User: A histidine on a strand of my target, a HIT domain-containing protein, meets both a tryptophan and a glutamate from an antibody Fv. How should I read mutations around this site?

Target sequence: MAASSASCLFCKIIKGEIPSFKLVETELSYSFLDIGALSRGHSLVIPKYHAEKLHEVPDEYLTDSMIVAKKIAVAVGCENYNILQNNGKIAHQIVPHVHFHMIPKPSESDSEGLVIGWPTQQISKEELAKLYEELKGKL

Starting Fv: VH: QVQLVQSGAEVKKPGASVKVSCKAFGYTFTGYNIHWVRQAPGQGLEWVGWIQPARGKTKYAQKFQGRVTMTRDTSISTAYMELSRLRSDDTAVYYCARLEGWEPDSALDVWGQGTMVTVSS VL: DIQMTQSPSSVSASVGDRVTIACRASQDVYYLLNWYQQRPGKAPQLLIYAAVILESGVPSRFSGSGSGTDFTLTINSLQPEDFATYYCQQNYREPLTFGGGTKLEIK

Computed backbone of the complex, before any changes:
């Protein structure tokens, strides 16, 4: 697969065709401020390899993503934050190029940062054991 | 298939209220904000506000503040917009539309068919 | 509020023509600009989001370009179903605002 796509917003940003507030750039990763920030310091780290979903990115291009995200979090100075990466429309991925969000959570307020609400599922020990055996055979 | 289906046309007198419904199909209703947009006859599109179905949080454009109320019933996957103290210039088609996701680049990807509200004496 | 100005307000064109529609924001909206198509008597439909990304199912004859304050929608090789009104919309700041629309009519 080509490392870049001419119709991809994030590929255009990496090339400088669309302006961004660039932060850390490495040989493998590009990072910039999210202009639709959920909180002050909300940033994106993207691999320079164009792929829609995480499992489509060659491992090499993922090797420094978390290191770059950590560096940005330290620079912003946020004590609490989320690292989030979505794969697919129903998982709320909007731009079809892998991107890692660093989202500061400066308070318990729902008006700042990521809002989380997860219904838990009632999963029996038997269901878990069956899944465990299935997955163990694939990993 | 993802779909928003709105209630039928309404004719109202000035001073009355109208409540338009918007029922969601084919996706998780509580995972996406619902926006309301209106269009007066022969005119462009005007944003009214949004509701977050999971928590019931709302935001209204300032020109509608105090006259619009957005609610939802998550048990039937339905959003509502109520506009009170109607005036003749509230005559418009009212659309509900889903915001594609929570990411900042989101757009209104699914629209209801629209509900015509006519305000006449 | 961010004002969105579209030009032209209407355009006459023939099937097969190439048409461009301009949209200008009163302040920087970066790439947070969407395009919608509205056929007569129908609800708007999303065409392009984030200035340049085609919505799924939208024909490749549609393209978007621009960033900042100046944006363009281009339709290559017009088809009969493309005669409609087109709206730009910024989603950088609330209230969300739309352009006045561009009506594309058959010549």
């Amino acid at each position: 697969m080509a490392a870049s796509s001419a119709s991809c917003l994030f590929c255009k940003i990496i090339k400088g065709e669309i302006p961004s507030f660039k932060l850390v750039e490495t040989e493998l990763s590009y990072s910039f401020l999210d202009i639709g920030a959920l909180s002050r310091g909300h940033s994106l780290v993207i691999p320079k390899y164009h792929a829609e979903k995480l499992h489509e990115v060659p491992d090499e291009y993922l090797t420094d993503s978390m290191i770059v995200a950590k560096k940005i979090a330290v620079a912003v100075g946020c004590e609490n934050y989320n690292i989030l990466q979505n794969n697919g429309k129903i998982a709320h991925q909007i731009v079809p190029h892998v991107h890692f969000h660093m989202i500061p959570k400066p308070s318990e307020s729902d008006s700042e940062g990521l809002v989380i609400g997860w219904p838990t599922q009632q999963i029996s020990k038997e269901e878990l054991a069956k899944l465990y055996e299935e997955l163990k055979g694939k990993l | 298939q993802v779909q928003l289906v709105q209630s039928g046309a309404e004719v109202k007198k000035p001073g009355a209220s109208v409540k338009v419904s918007c029922k969601a199909f084919g996706y998780t209703f509580t995972g996406y904000n619902i926006h309301w947009v209106r269009q007066a006859p022969g005119q462009g599109l005007e944003w009214v506000g949004w509701i977050q179905p999971a928590r019931g949080k709302t935001k209204y454009a300032q020109k509608f503040q105090g006259r619009v109320t957005m609610t939802r019933d998550t048990s039937i996957s339905t959003a509502y917009m109520e506009l009170s103290r109607l005036r003749s210039d509230d005559t418009a088609v009212y659309y509900c539309a889903r915001l594609e996701g929570w990411e900042p680049d989101s757009a209104l990807d699914v629209w209801g068919q629209g509900t015509m509200v006519t305000v006449s004496s | 509020d961010i004002q969105m100005t579209q030009s032209p307000s209407s355009v006459s064109a023939s099937v097969g023509d190439r048409v461009t529609i301009a949209c200008r924001a009163s302040q920087d909206v970066y790439y947070l600009l969407n395009w919608y198509q509205q056929r007569p008597g129908k609800a708007p439909q999303l065409l392009i989001y984030a200035a340049v990304i085609l919505e799924s199912g939208v024909p490749s004859r549609f393209s978007g370009s621009g960033s900042g304050t100046d944006f363009t929608l281009t339709i290559n090789s017009l088809q009969p179903e493309d005669f409609a009104t087109y709206y730009c919309q910024q989603n950088y700041r609330e209230p969300l605002t739309f352009g006045g629309g561009t009506k594309l009519e058959i010549k």

Model: All structures and binding effects here are computed predictions, not measurements. Each trial is compared with the template, the best design so far. Binder residues are marked heavy or light, and the rest belong to the target. Numbering runs sequentially along each chain, not by an antibody scheme.

User: How does binding shift, if at all, with heavy E to V at position 100 and light Y to I at position 31?

Model: Predicted binding shifts sharply downward. In the template, heavy E100 in CDR-H3 forms a salt bridge with K89 and rests against I94, while light Y31 in CDR-L1 covers L9, I13 and I35. The variant has no reliable modelled pose, so its contacts are unknown and neither mutation can be singled out.

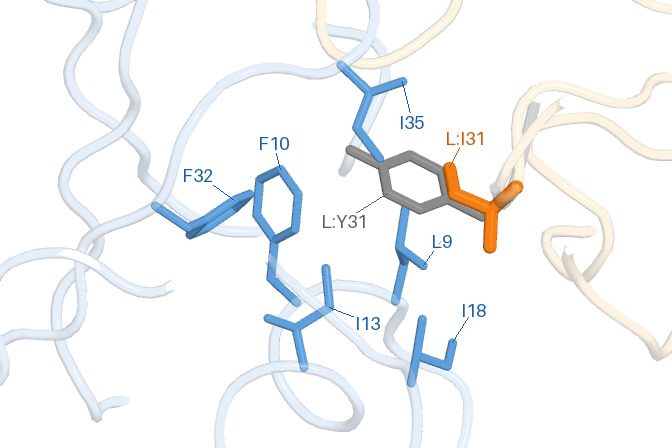
Light Y to I at position 31, with the old side chain gray, the new one orange, and target residues including L9, I13 and I35 blue. Only one of the repeated predictions is pictured each time, with dashes for its possible hydrogen bonds; a bond that most other predictions lack is treated as absent in the text.

User: Do heavy W to E at position 102 and light Y to M at position 49 leave the target bound more firmly?

Model: No, far less firmly, by prediction. Heavy W102 sits among L38, L84, H92, H101 and I103, and light Y49, a framework residue, hydrogen-bonds to the I94 backbone. The variant cannot be placed with confidence. A charge probably suits that largely nonpolar pocket poorly, and methionine lacks tyrosine's hydroxyl.

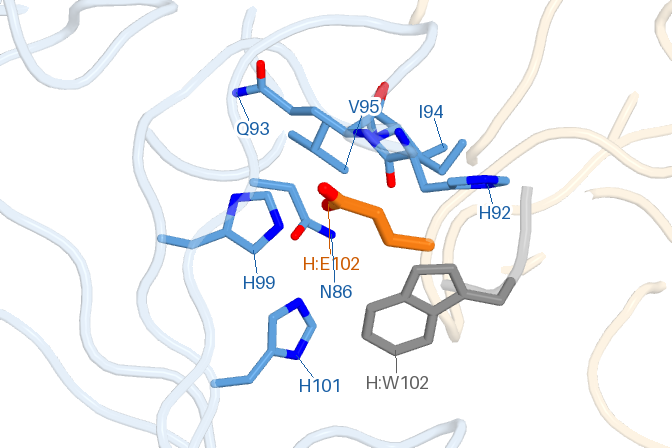
Heavy W to E at position 102, laid onto the template's pose, near target N86, H92 and H101.

User: True or false: heavy P to A at position 104 costs some binding.

Model: False; it gains predicted binding and becomes the template. Both residues lie against G36 in a target loop, so the contacts don't explain the gain. Removing proline's ring may let CDR-H3 settle more comfortably.

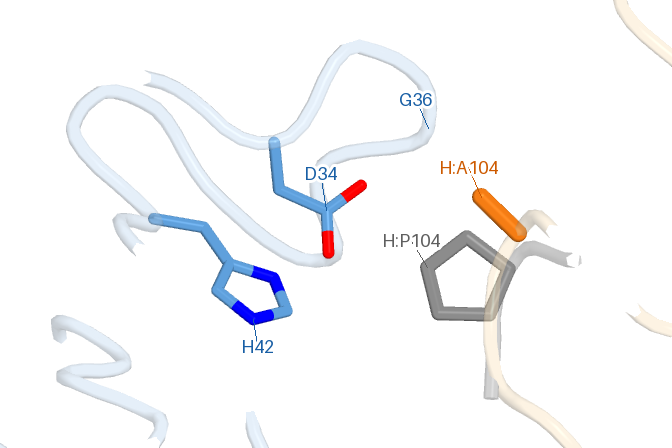
Heavy P to A at position 104, with target D34, G36 and H42.

User: If we swap in light Y to T at position 30 and light E to D at position 55, does the binder hold on differently?

Model: Yes, it is predicted to lose much of its hold. Light Y30 leans on F21 and I35, and light E55 in CDR-L2 pairs with K89. No dependable pose emerges. Both replacements are shorter and may fail to reach those partners, even though aspartate keeps the charge.

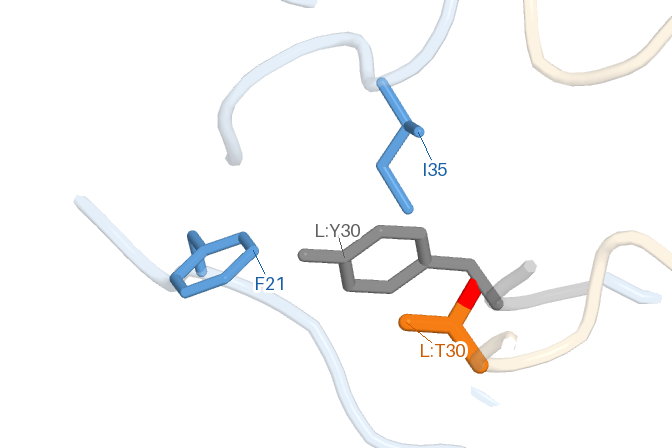
Light Y to T at position 30, with target F21 and I35.

User: How does binding shift with heavy E to W at position 103 and light Y to N at position 30?

Model: It shifts far downward in the prediction. Heavy E103 hydrogen-bonds to H99, H101 and the I94 backbone. The variant's placement is uncertain, but a bulky indole seems unlikely to reproduce that polar network, and asparagine offers F21 and I35 little nonpolar surface.

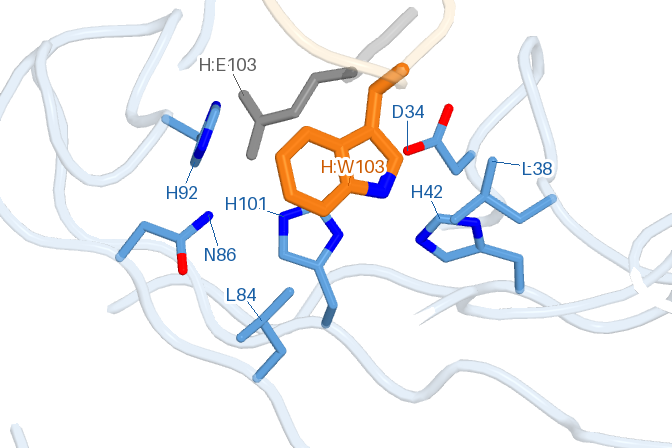
Heavy E to W at position 103, with target N86, H92 and H101.

User: Is the target bound more firmly with light Y to R at position 30 and light E to T at position 55?

Model: No, the expected grip is much weaker. Arginine replaces the ring beside F21 and I35 with a charge, and threonine cannot form the salt bridge to K89. Either could matter, and there is no trustworthy pose to show the new contacts.

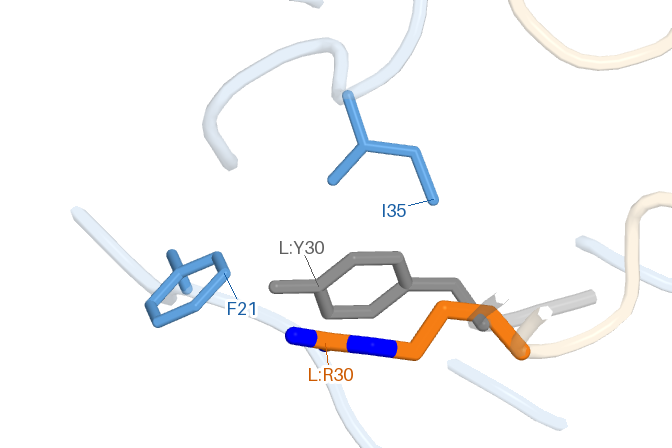
Light Y to R at position 30, with target F21 and I35.

User: True or false: heavy R to M at position 55 with light Y to V at position 49 costs binding.

Model: True, much predicted binding is lost. Heavy R55 in CDR-H2 forms a salt bridge with D110, which methionine only grazes. Light V49 loses the backbone hydrogen bond and scarcely reaches I94. Heavy E103 also stops packing against I94, although heavy W102 picks up L114. The missing polar links plausibly outweigh that addition.

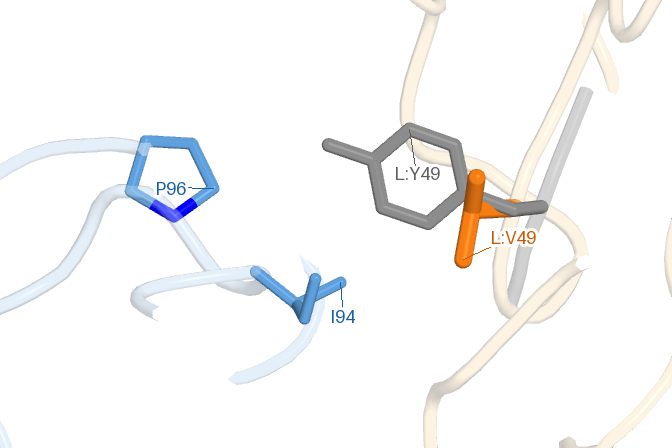
Light Y to V at position 49, with target I94 and P96.

User: With heavy Y to K at position 32 and light V to Y at position 52, does the hold change?

Model: Yes, the modelled hold weakens greatly. Heavy Y32 in CDR-H1 rests on H92, whereas lysine finds no lasting partner. Light Y52 keeps valine's contacts with the helical L9 and K12 and adds I18. However, heavy E100 loses its bridge to K89, light Y31 loses I13 and light I53 loses L9, suggesting that the pair disturbs the wider fit.

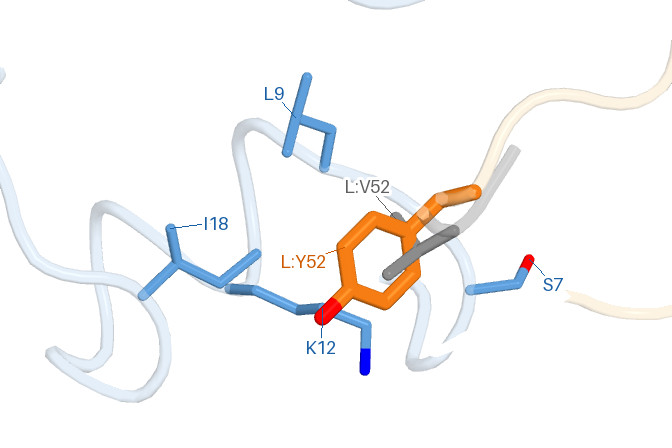
Light V to Y at position 52, with target L9, K12 and I18.

User: Which way does binding shift, if at all, with heavy E to Q at position 100 and heavy D to N at position 105?

Model: Predicted binding shifts upward, and both mutations join the template. Heavy Q100 stays against I94 while giving up the K89 salt bridge, and heavy N105 keeps the V95 contact. Neutral amides may be easier than acids to bury beside this hydrophobic loop, though the credit cannot be divided.

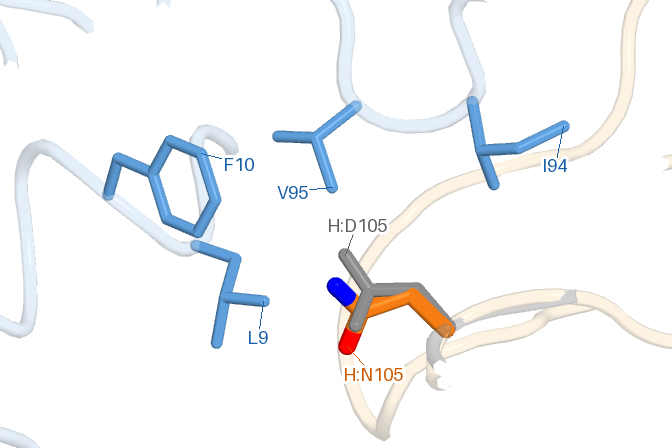
Heavy D to N at position 105, with target L9, I94 and V95.

User: Do heavy R to W at position 55 and heavy W to H at position 102 bind the target more firmly than the template?

Model: No, less firmly, as computed. Heavy W55 keeps neither arginine's bridge to D110 nor its contact with V115. Heavy H102 retains H92 but loses L38, L84, H101 and I103, so the smaller ring probably leaves the pocket underfilled.

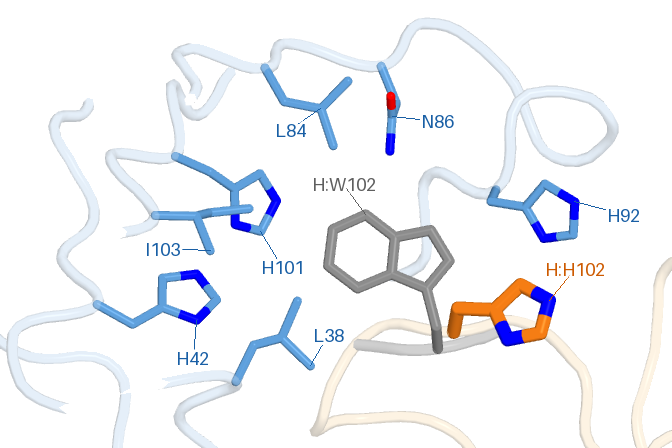
Heavy W to H at position 102, with target L38, L84, H92 and H101.

User: True or false: heavy K to R at position 57 with light S to R at position 56 costs binding.

Model: False; predicted binding is about the same, and the template stays. Heavy K57 only brushes D110 and S111, and its replacement brushes D110. Light R56 trades serine's faint contact with K89 for one with target E52. Both positions seem too peripheral for these changes to matter.

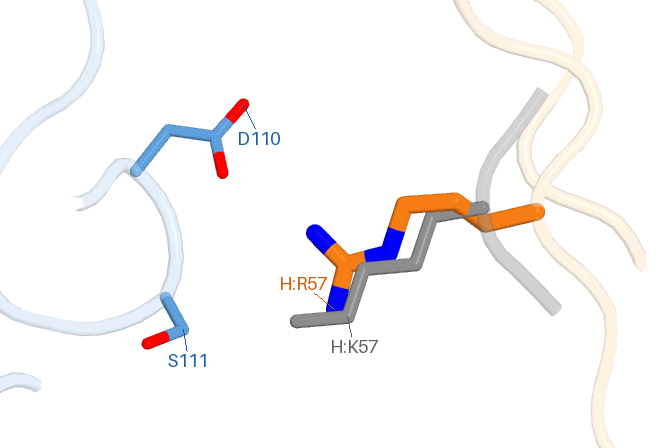
Heavy K to R at position 57, with target D110 and S111.

User: If we swap in heavy R to I at position 55 and light I to Y at position 53, is the hold any different?

Model: Yes, it is expected to loosen. Heavy I55 touches D110 but cannot pair with its charge. Light Y53 keeps L9, V95 and P96 and adds a hydrogen bond to the L9 backbone. Meanwhile light Y30 loses F21, light V52 loses K12 and light Y49 loses its bond to I94. The new bond apparently does not repay those losses.

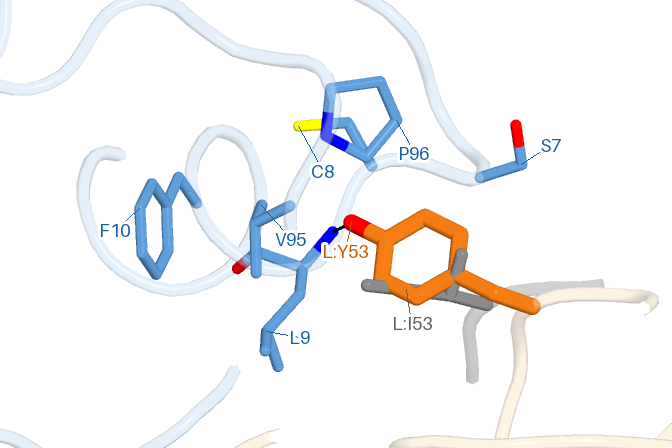
Light I to Y at position 53, with target L9, V95 and P96.

User: How does binding shift with heavy E to S at position 103 and light V to Y at position 52?

Model: Computed binding shifts downward. Heavy S103 still touches I94 but loses the hydrogen bonds to its backbone, H99 and H101, presumably because serine is too short. Light Y52 again adds I18, while heavy W102 loses I103.

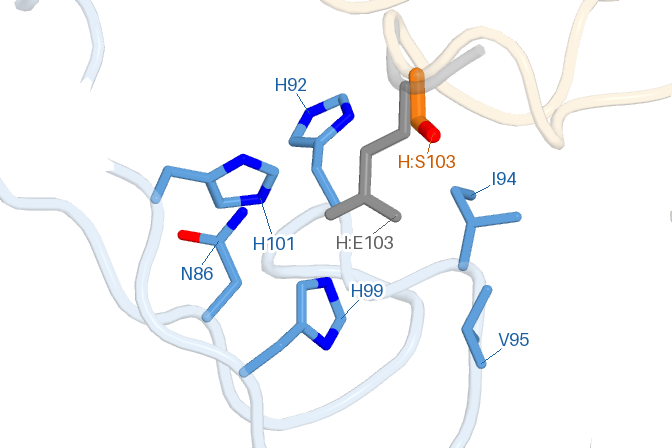
Heavy E to S at position 103, with target I94, H99 and H101.

User: Is the target held more firmly after heavy N to T at position 105 and heavy A to G at position 107?

Model: Yes, more firmly in the prediction, and both carry into the template. Heavy T105 meets V95 as asparagine does, and heavy position 107 has no stable target contact either way. Heavy W102 loses I103 and light Y31 loses I18, so the contacts don't account for the gain. A change in the loop's preferred shape is one possibility.

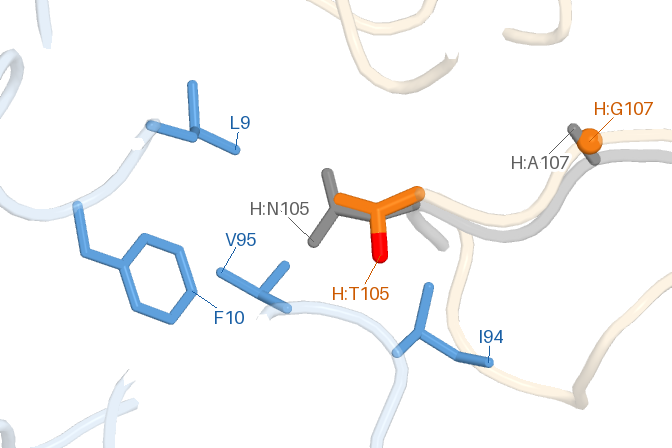
Heavy N to T at position 105 and A to G at position 107, with target I94 and V95.

User: True or false: heavy S to D at position 106 costs binding.

Model: True, and the predicted loss is large. Both residues merely skim I94, and heavy W102 even regains I103, so the contacts offer no explanation. An added negative charge near the hydrophobic loop may be costly to bury, or may distort CDR-H3.

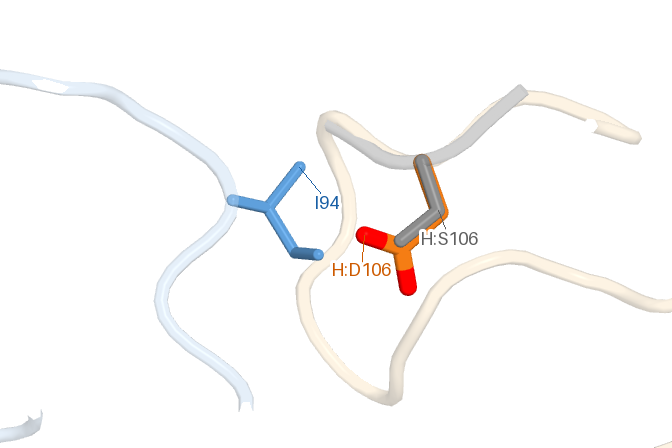
Heavy S to D at position 106, with target I94.

User: Does the binder hold on differently with heavy Y to Q at position 32 and light Y to I at position 31?

Model: Yes, it loses hold in the model. Heavy Q32 lacks tyrosine's contact with H92. Light I31 keeps L9 and I35 but exchanges I13 for I18, and heavy Q100 slips off I94. The broad rings probably cover these surfaces better, though their separate contributions are unknown.

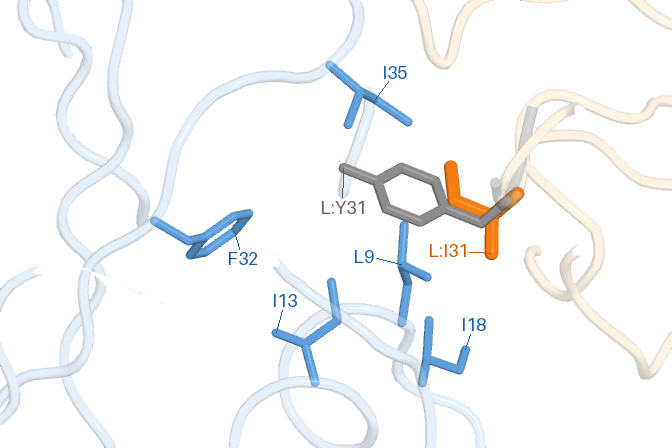
Light Y to I at position 31, with target L9, I13, I18 and I35.

User: Does binding shift with heavy N to A at position 33 and heavy R to K at position 55?

Model: Predicted binding hardly shifts, so the template stands. Heavy position 33 has no persistent target contact in either form. Heavy K55 preserves the D110 salt bridge, which suggests that positive charge matters more here than arginine's shape.

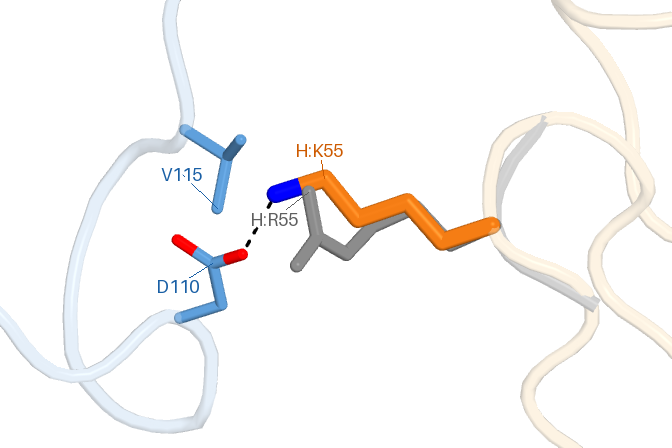
Heavy R to K at position 55, with target D110 and V115.

User: Which design ranks highest overall?

Model: It carries four heavy mutations, all in CDR-H3: E to Q at position 100, P to A at position 104, D to T at position 105 and A to G at position 107. It is predicted to bind far better than the start, with a confidently modelled interface.

Its sequence: VH: QVQLVQSGAEVKKPGASVKVSCKAFGYTFTGYNIHWVRQAPGQGLEWVGWIQPARGKTKYAQKFQGRVTMTRDTSISTAYMELSRLRSDDTAVYYCARLQGWEATSGLDVWGQGTMVTVSS VL: DIQMTQSPSSVSASVGDRVTIACRASQDVYYLLNWYQQRPGKAPQLLIYAAVILESGVPSRFSGSGSGTDFTLTINSLQPEDFATYYCQQNYREPLTFGGGTKLEIK

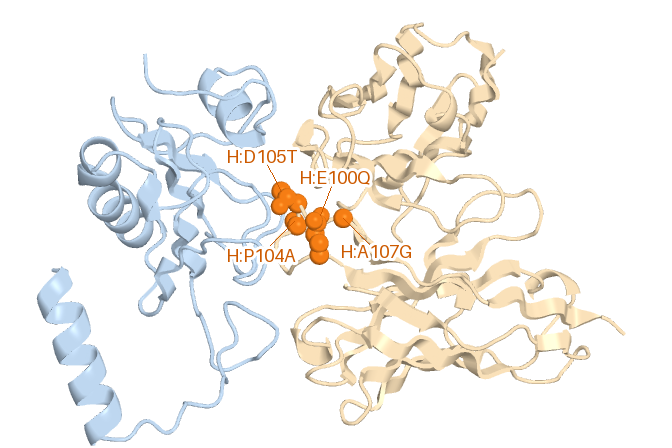
The whole final complex, with the target pale blue, the binder pale orange and side chains that differ from the start as orange spheres.

User: What does this target want from a binder?

Model: The predictions favor a large aromatic, heavy W102, among L38, L84, H92 and H101, beside heavy E103 hydrogen-bonding to H99, H101 and the I94 backbone. Around that core they favor tyrosines: heavy Y32 on H92, light Y30 and Y31 on the hydrophobic patch around I35, and light Y49 at I94. Heavy position 55 suits arginine or lysine opposite D110, and light E55 complements K89. These preferences come from paired mutations, so each is tentative.

Predicted binding improves with alanine at heavy 104, neutral side chains at heavy 100 and 105 beside I94 and V95, and glycine at heavy 107 together with heavy T105. The predictions argue against aspartate at heavy 106 and against shrinking the core residues. They also caution against tyrosine at light 52 or 53, where each added contact comes in a variant that loses others.